The binder covered a patch on a Nitrobacteraceae glutathione peroxidase where short strands meet a loop. Hydrophobic side chains lay across the middle of this surface, with charged residues around its rim.

Target sequence: MTETIENPPLPDRLSVDPRSPYYNEAVLQRDVGIRFKGAEKSNVEEYCVSEGWVRVPAGAAKDRHGNPLLIKLSGEVEPYYRD

The starting design was a helical minibinder of 84 residues: SADEFWDYALKRLIDFVNDNLEDFSEEQIVKFVDKAHKEITKLFREAAKKHDLDKPKNRMLFMKELYELLYLLLDEFKKAVAAQ

Folding the sequences together gives this model.
């Protein structure tokens, strides 16, 4: 099913959290990968290319709703589709 | 409410980490957050038993204790990293 649906443009900022204004279901339905500082990184919950950061779980720590606490790591971000 | 205040305190922990551990590795930051989260959770539980955390003065006192604890943990963490 590759011919009729092109991947949408990858946004500057994207979050997997449906409560975020940067949530984008159309993009997230694709196989999105992240390179951070030139290496594949698999635990990214949010990225911003222009500001140069990713947000990742801070280990096992959770908020009162059971969601992981997220830390910000600064560096070069390159989102891509794994096709 | 006390639940909203806890969320506020957790956001302050993350801000503290972003402001003070920027130059550390992801692994080091995760270790710090794990320790700090456990310690501030204990602090919050004890404060909530003793005080009405809907009162602004009690919130202010809790936050002073929280930052004192975070700076102590940060100092100990920096010493541990430097000793490696």

All structures and binding effects described here came from computational prediction, not from experiments at the bench.

On the binder's first helix, Asp3 and Asp7 engaged the target's Arg64, Leu10 lay against Asp63 and Leu69, Ile14 covered Leu69 and Leu70, and Asn18 hydrogen-bonded to the backbone of Lys72. On its second helix, Glu26 formed a salt bridge with the target's Lys41, hydrogen-bonded to Asn43 and touched Leu73. Further along, Ile29 met the target's Ile71, Val30 and Val33 rested on Ala58, and His37 contacted Ala61 and the backbone of Lys62. Each trial mutated the best design so far, called the incumbent.

The first trial, I29Q+V30I, can be thought of as a predicted upgrade to binding. On the second helix, the binder's Gln29 only grazed the target's Ile71, Lys72 and Leu73, while the larger Ile30 kept the contact with Ala58 and may have covered it more fully. The binder's Glu22 gained a hydrogen bond to the target's Ser74, and Glu26 lost its bond to Asn43. Neither mutation could be credited separately, and both were carried forward.

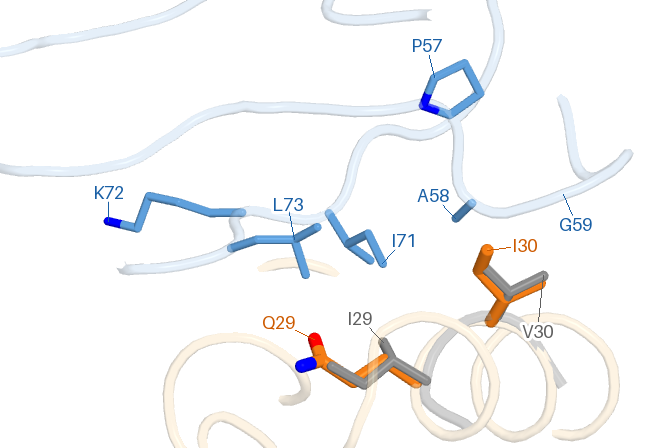
I29Q+V30I near the target's Ala58, Ile71, Lys72 and Leu73, with old side chains gray, new ones orange and target residues blue. Throughout, dashed lines are the polar contacts of just the one model drawn; the description keeps to bonds found in a majority of the models.

When D7K+E26D was set against the incumbent, its predicted binding was far inferior. The model could not place the binder reliably. Lys7 put a positive charge where aspartate had faced the target's Arg64, and Asp26 shortened the side chain that had reached Lys41. Either could have contributed.

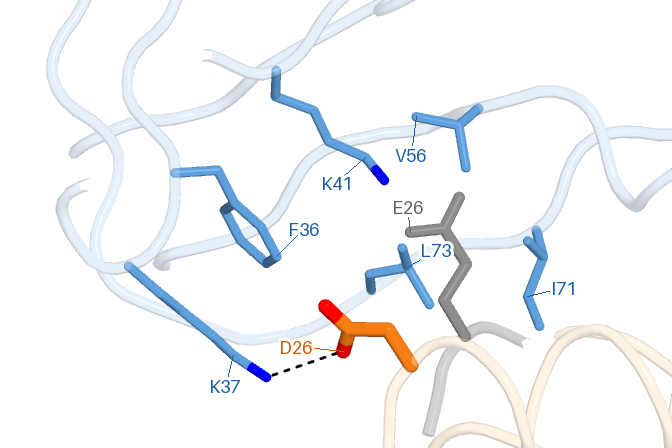
E26D with the target's Lys37, Lys41 and Leu73.

The Q29Y form was predicted to grip the target much less tightly. No dependable binding arrangement emerged. Glutamine had only skimmed the target's strand from Ile71 to Leu73, so there may have been too little room for a rigid aromatic ring.

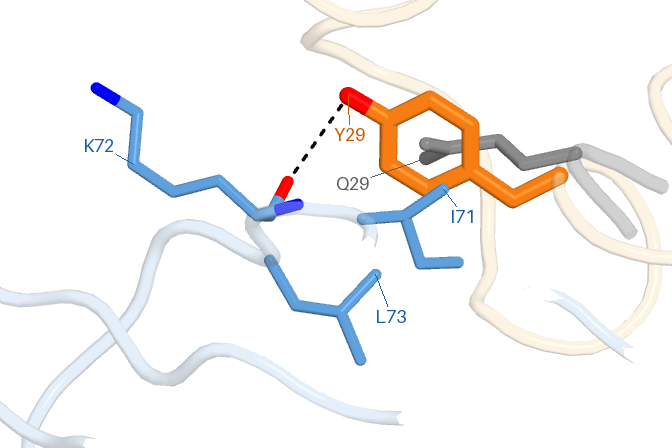
Q29Y beside the target's Ile71, Lys72 and Leu73.

Binding was next examined for E26D alone, and the prediction was a large loss. The binder's Asp26 still touched the target's Leu73 but paired with Lys37 instead of Lys41. The first helix gained a contact from Val17 to the target's Ile71, yet Ile14 left Leu70, and the binder's hydrogen bonds to Lys72 and Ser74 disappeared. With the charge unchanged, glutamate's extra reach appeared to be what kept the binder seated.

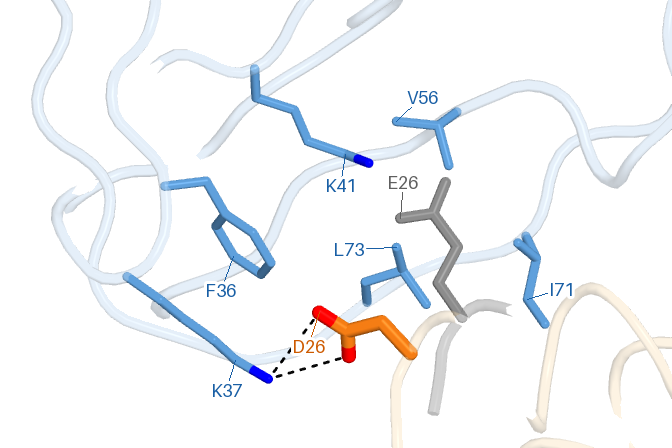
E26D among the target's Phe36, Lys37, Lys41 and Leu73.

With N18H+E22K, predicted affinity held steady. The binder's His18 rested against the target's Lys72 in place of asparagine's backbone hydrogen bond, and Lys22, in the loop after the first helix, gave up the bond to Ser74. The new packing may have compensated, or those bonds may have been worth little. The incumbent stayed.

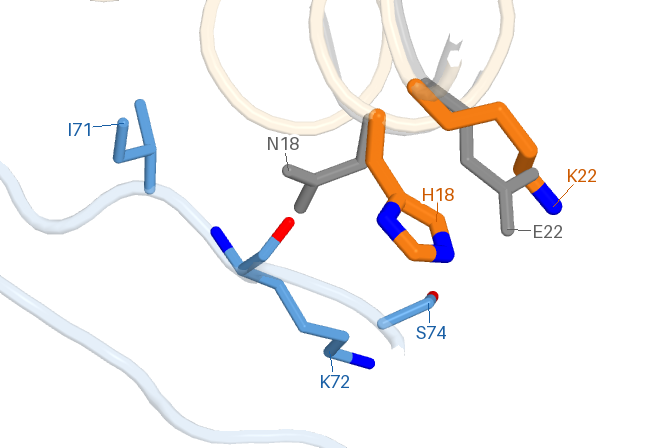
N18H+E22K near the target's Ile71, Lys72 and Ser74.

D3F amounted to a predicted downgrade. Near the start of the first helix, phenylalanine lay against the target's Arg64 as aspartate had, and the binder's Glu22 lost its bond to Ser74. Removing a negative charge beside the arginine was a plausible cause.

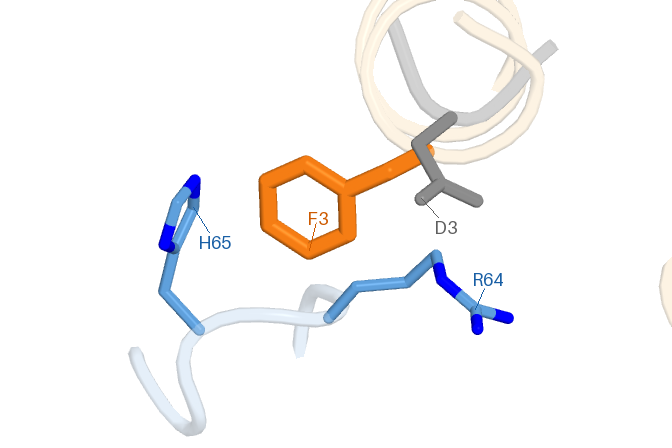
D3F beside the target's Arg64 and His65.

Compared with the incumbent, D3E was indistinguishable in predicted binding and was not adopted. The binder's Glu3 stayed against the target's Arg64 and made a backbone hydrogen bond with it, suggesting that either acid suited this position. The bond from the binder's Glu22 to Ser74 vanished here too, so its loss was unlikely to explain the phenylalanine result.

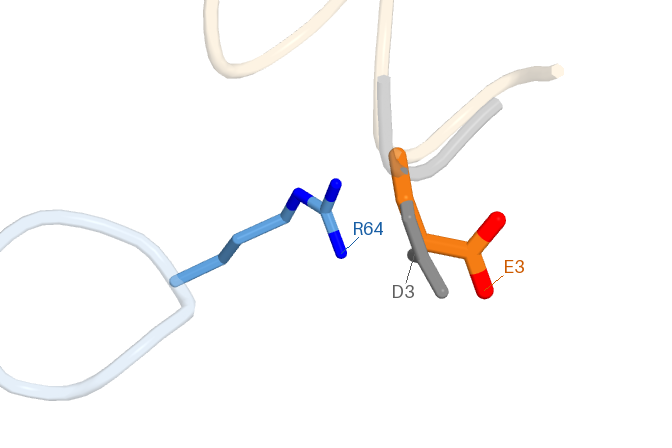
D3E next to the target's Arg64.

The V33K form had a far weaker predicted grip. The model found no convincing way to seat it. The binder's Val33 had rested on the small, nonpolar side chain of the target's Ala58, where a long, charged lysine would probably be crowded and cut off from water.

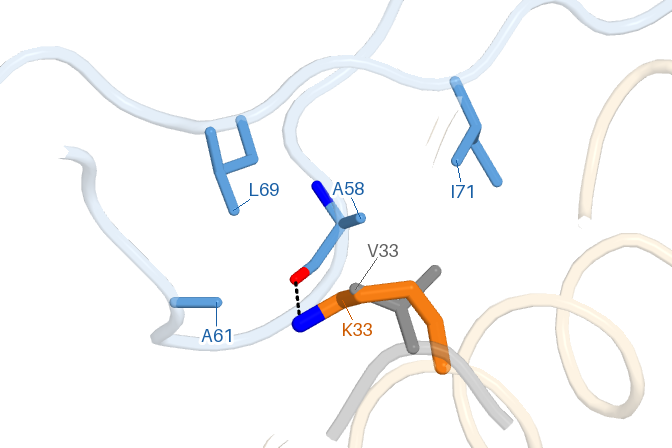
V33K facing the target's Ala58, Ala61, Leu69 and Ile71.

For Q29S, the computed result was a loss in binding relative to the incumbent. Serine brushed only the target's Ile71, no longer reaching Lys72 or Leu73, and the binder's Glu22 again let go of Ser74. Taken with the tyrosine result, this suggested that position 29 needed moderate length without much bulk.

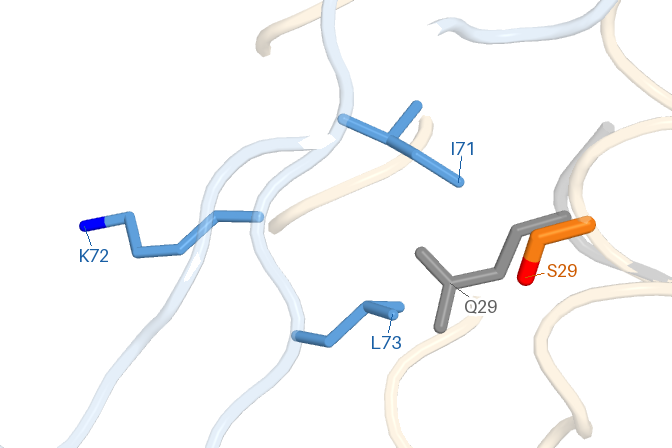
Q29S opposite the target's Ile71, Lys72 and Leu73.

The binder was then modified through L10V+V17A, and its predicted affinity fell sharply. Both mutations trimmed the first helix. Val10 kept the target's Leu69 but lost Asp63, and Ala17 gave up valine's light touch on Ile71. The binder's His37 also slipped off Ala61, and Glu22 off Ser74. Thinner hydrophobic packing was the likely cause, though the two mutations' shares were unknown.

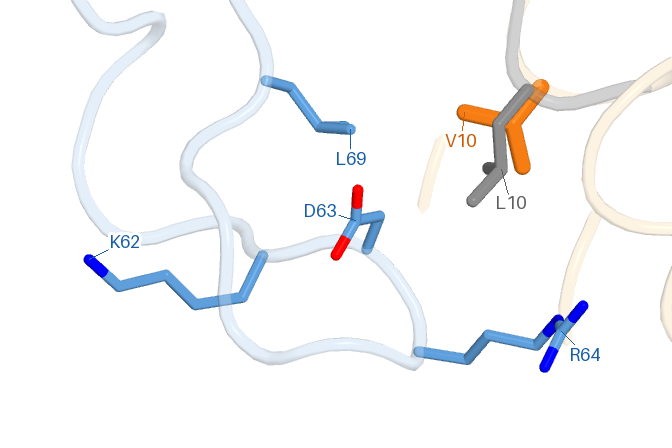
L10V with the target's Asp63, Arg64 and Leu69.

A2Y+L66F was best regarded as neutral for predicted binding and was set aside. These positions, on the binder's first and third helices, made no lasting target contact before or after, so the added rings apparently had nothing to engage. The binder's Glu22 once more lost Ser74 without evident cost.

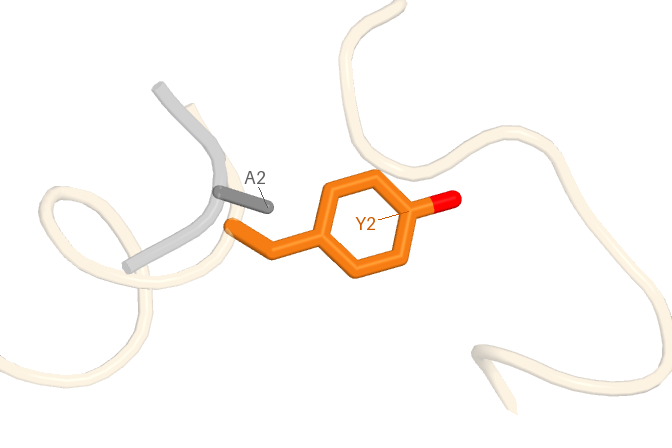
A2Y, with no target residue close enough to be drawn.

Set against the incumbent, D3F+D7E was inferior in modelled binding. The binder's Phe3 remained against the target's Arg64, while Glu7 traded aspartate's contact with that arginine for a place near the like-charged Asp63. Repulsion was plausible, but D3F had already been a setback alone, so the effect of D7E remained uncertain.

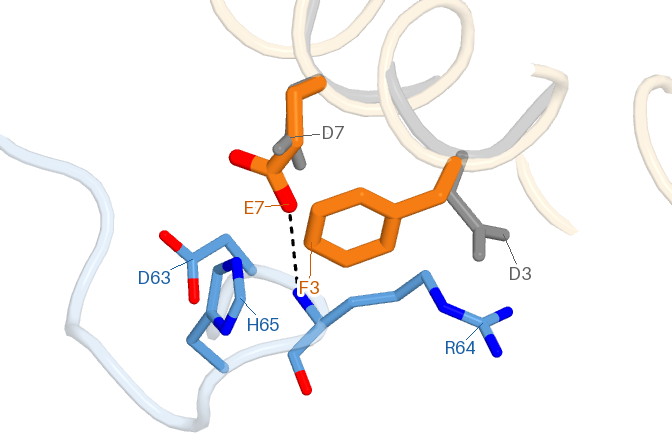
D3F+D7E around the target's Asp63, Arg64 and His65.

The I14K+N18K form was expected to hold the target far less tightly. Its position on the target could not be predicted with confidence. One lysine replaced the binder's hydrophobic cover over the target's Leu69 and Leu70, and the other replaced the hydrogen-bond partner of Lys72. Charge buried against leucines, or repulsion from Lys72, could have been responsible.

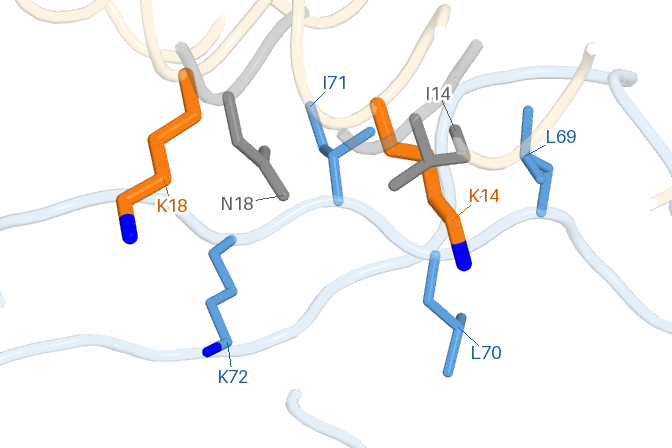
I14K+N18K along the target's Leu69, Leu70, Ile71 and Lys72.

When binding was examined for L13F, the prediction was a gain over the incumbent. Leu13, on the binder's first helix, had made no persistent target contact, whereas phenylalanine reached the target's Leu69. The ring presumably buried more of that leucine, outweighing the contact that the binder's Ile14 lost with Leu70. This variant became the incumbent.

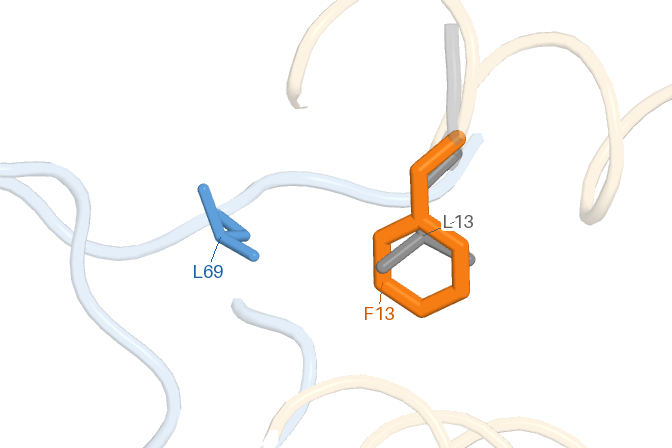
L13F beside the target's Leu69.

H51Y+Y67E left the binder's predicted affinity about level. Position 51, in a loop, and position 67, on the third helix, had no stable hold on the target in either form, which probably explained why even a new charge went unnoticed. Neither mutation was kept.

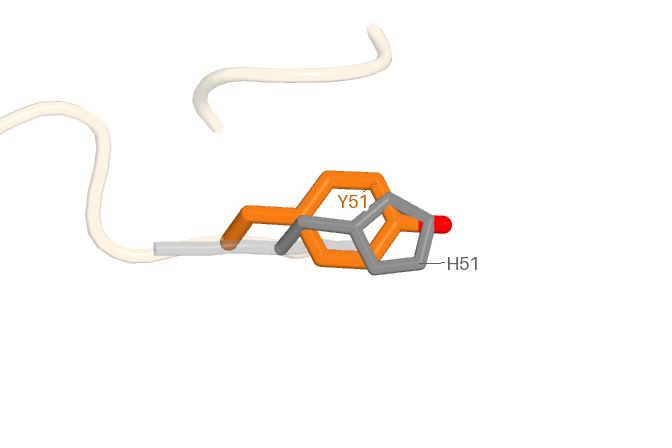
H51Y, with no target residue near enough to appear.

N58L+R59E counted as neutral for predicted binding and was not retained. It added a hydrophobic side chain and reversed a charge on the binder's third helix, but neither the old nor the new residues consistently met the target.

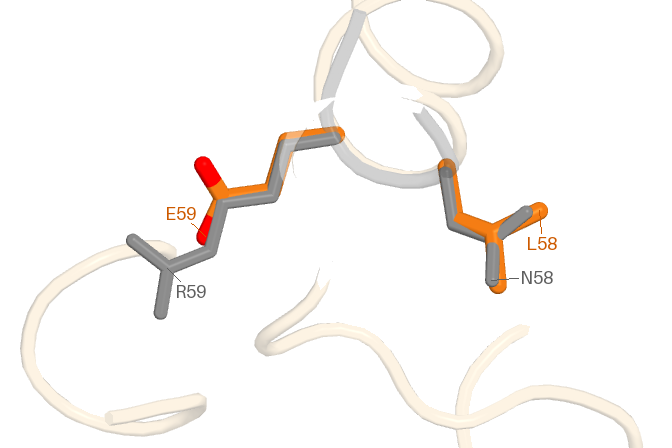
N58L+R59E, with no target residue within drawing range.

The Q28N variant could not be told apart from the incumbent in computed binding, and the incumbent stood. Although it adjoined the sensitive position 29 on the binder's second helix, residue 28 made no regular target contact with either amide.

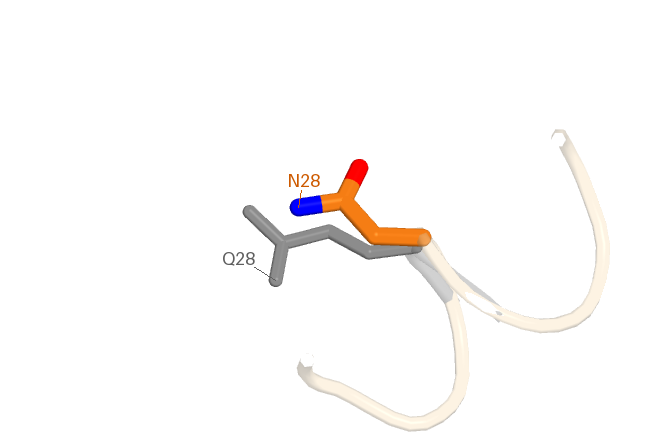
Q28N, with no target residue close enough to show.

The D3E+I30L form was predicted to grip much more loosely. The binder's Glu3 still touched the target's Arg64 but lacked the backbone hydrogen bond, Leu30 met Ile71 as well as Ala58, and Leu10 lost Leu69. Since D3E had been neutral on the previous incumbent, suspicion fell on I30L, whose different branching may have shifted the helices. It was never tested alone.

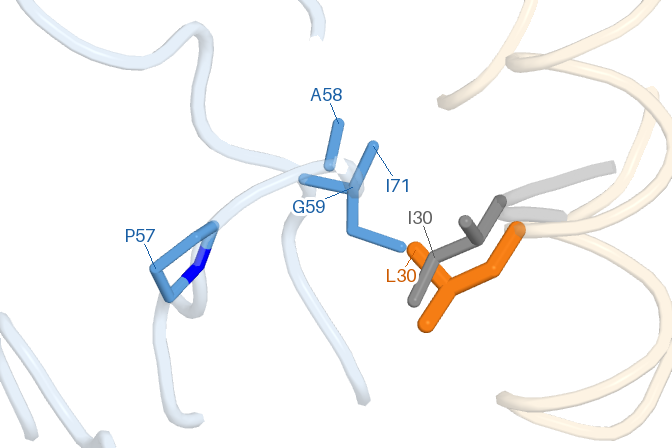
I30L near the target's Pro57, Ala58, Gly59 and Ile71.

For K42R, the modelled binding was at parity with the incumbent. The mutation preserved a positive charge on the binder's second helix, where neither side chain engaged the target steadily. It was not carried forward.

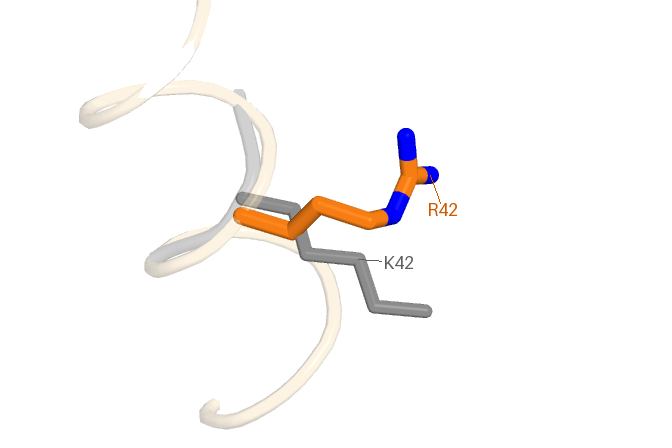
K42R, with no target residue near enough to be drawn.

The best design overall was I29Q+V30I+L13F. Its interface was modelled with confidence, and its predicted binding was far better than that of the starting design.

Final sequence: SADEFWDYALKRFIDFVNDNLEDFSEEQQIKFVDKAHKEITKLFREAAKKHDLDKPKNRMLFMKELYELLYLLLDEFKKAVAAQ

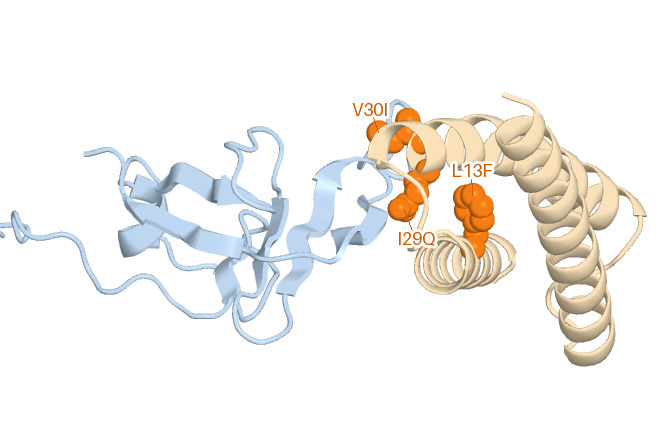
The final complex, with the target pale blue, the binder pale orange and side chains that differ from the start shown as orange spheres.

The predictions favored a well-filled hydrophobic center, with the binder's Leu10, Phe13 and Ile14 gathered on the target's Leu69, and Ile30 and Val33 on Ala58. The binder's His37 bordered this center, touching Ala61 and Leu69 and hydrogen-bonding to the backbone of Lys62. At the rim, they favored an acid at binder position 3 and aspartate at 7 facing the target's Arg64, and a full-length glutamate at 26 for Lys41. Glutamine suited binder position 29 better than serine or tyrosine, and Asn18 bonded to the backbone of the target's Lys72, though a variant with histidine there did about as well.

The models argued against lysine at binder position 33 and aspartate at 26. Variants that placed lysine at 7 or at 14 and 18, shrank 10 and 17, or put leucine at 30 also fared badly, although each carried a pair of mutations. The hydrogen bond to the target's Ser74 appeared dispensable, and mutations that stayed clear of the target offered no predicted gain.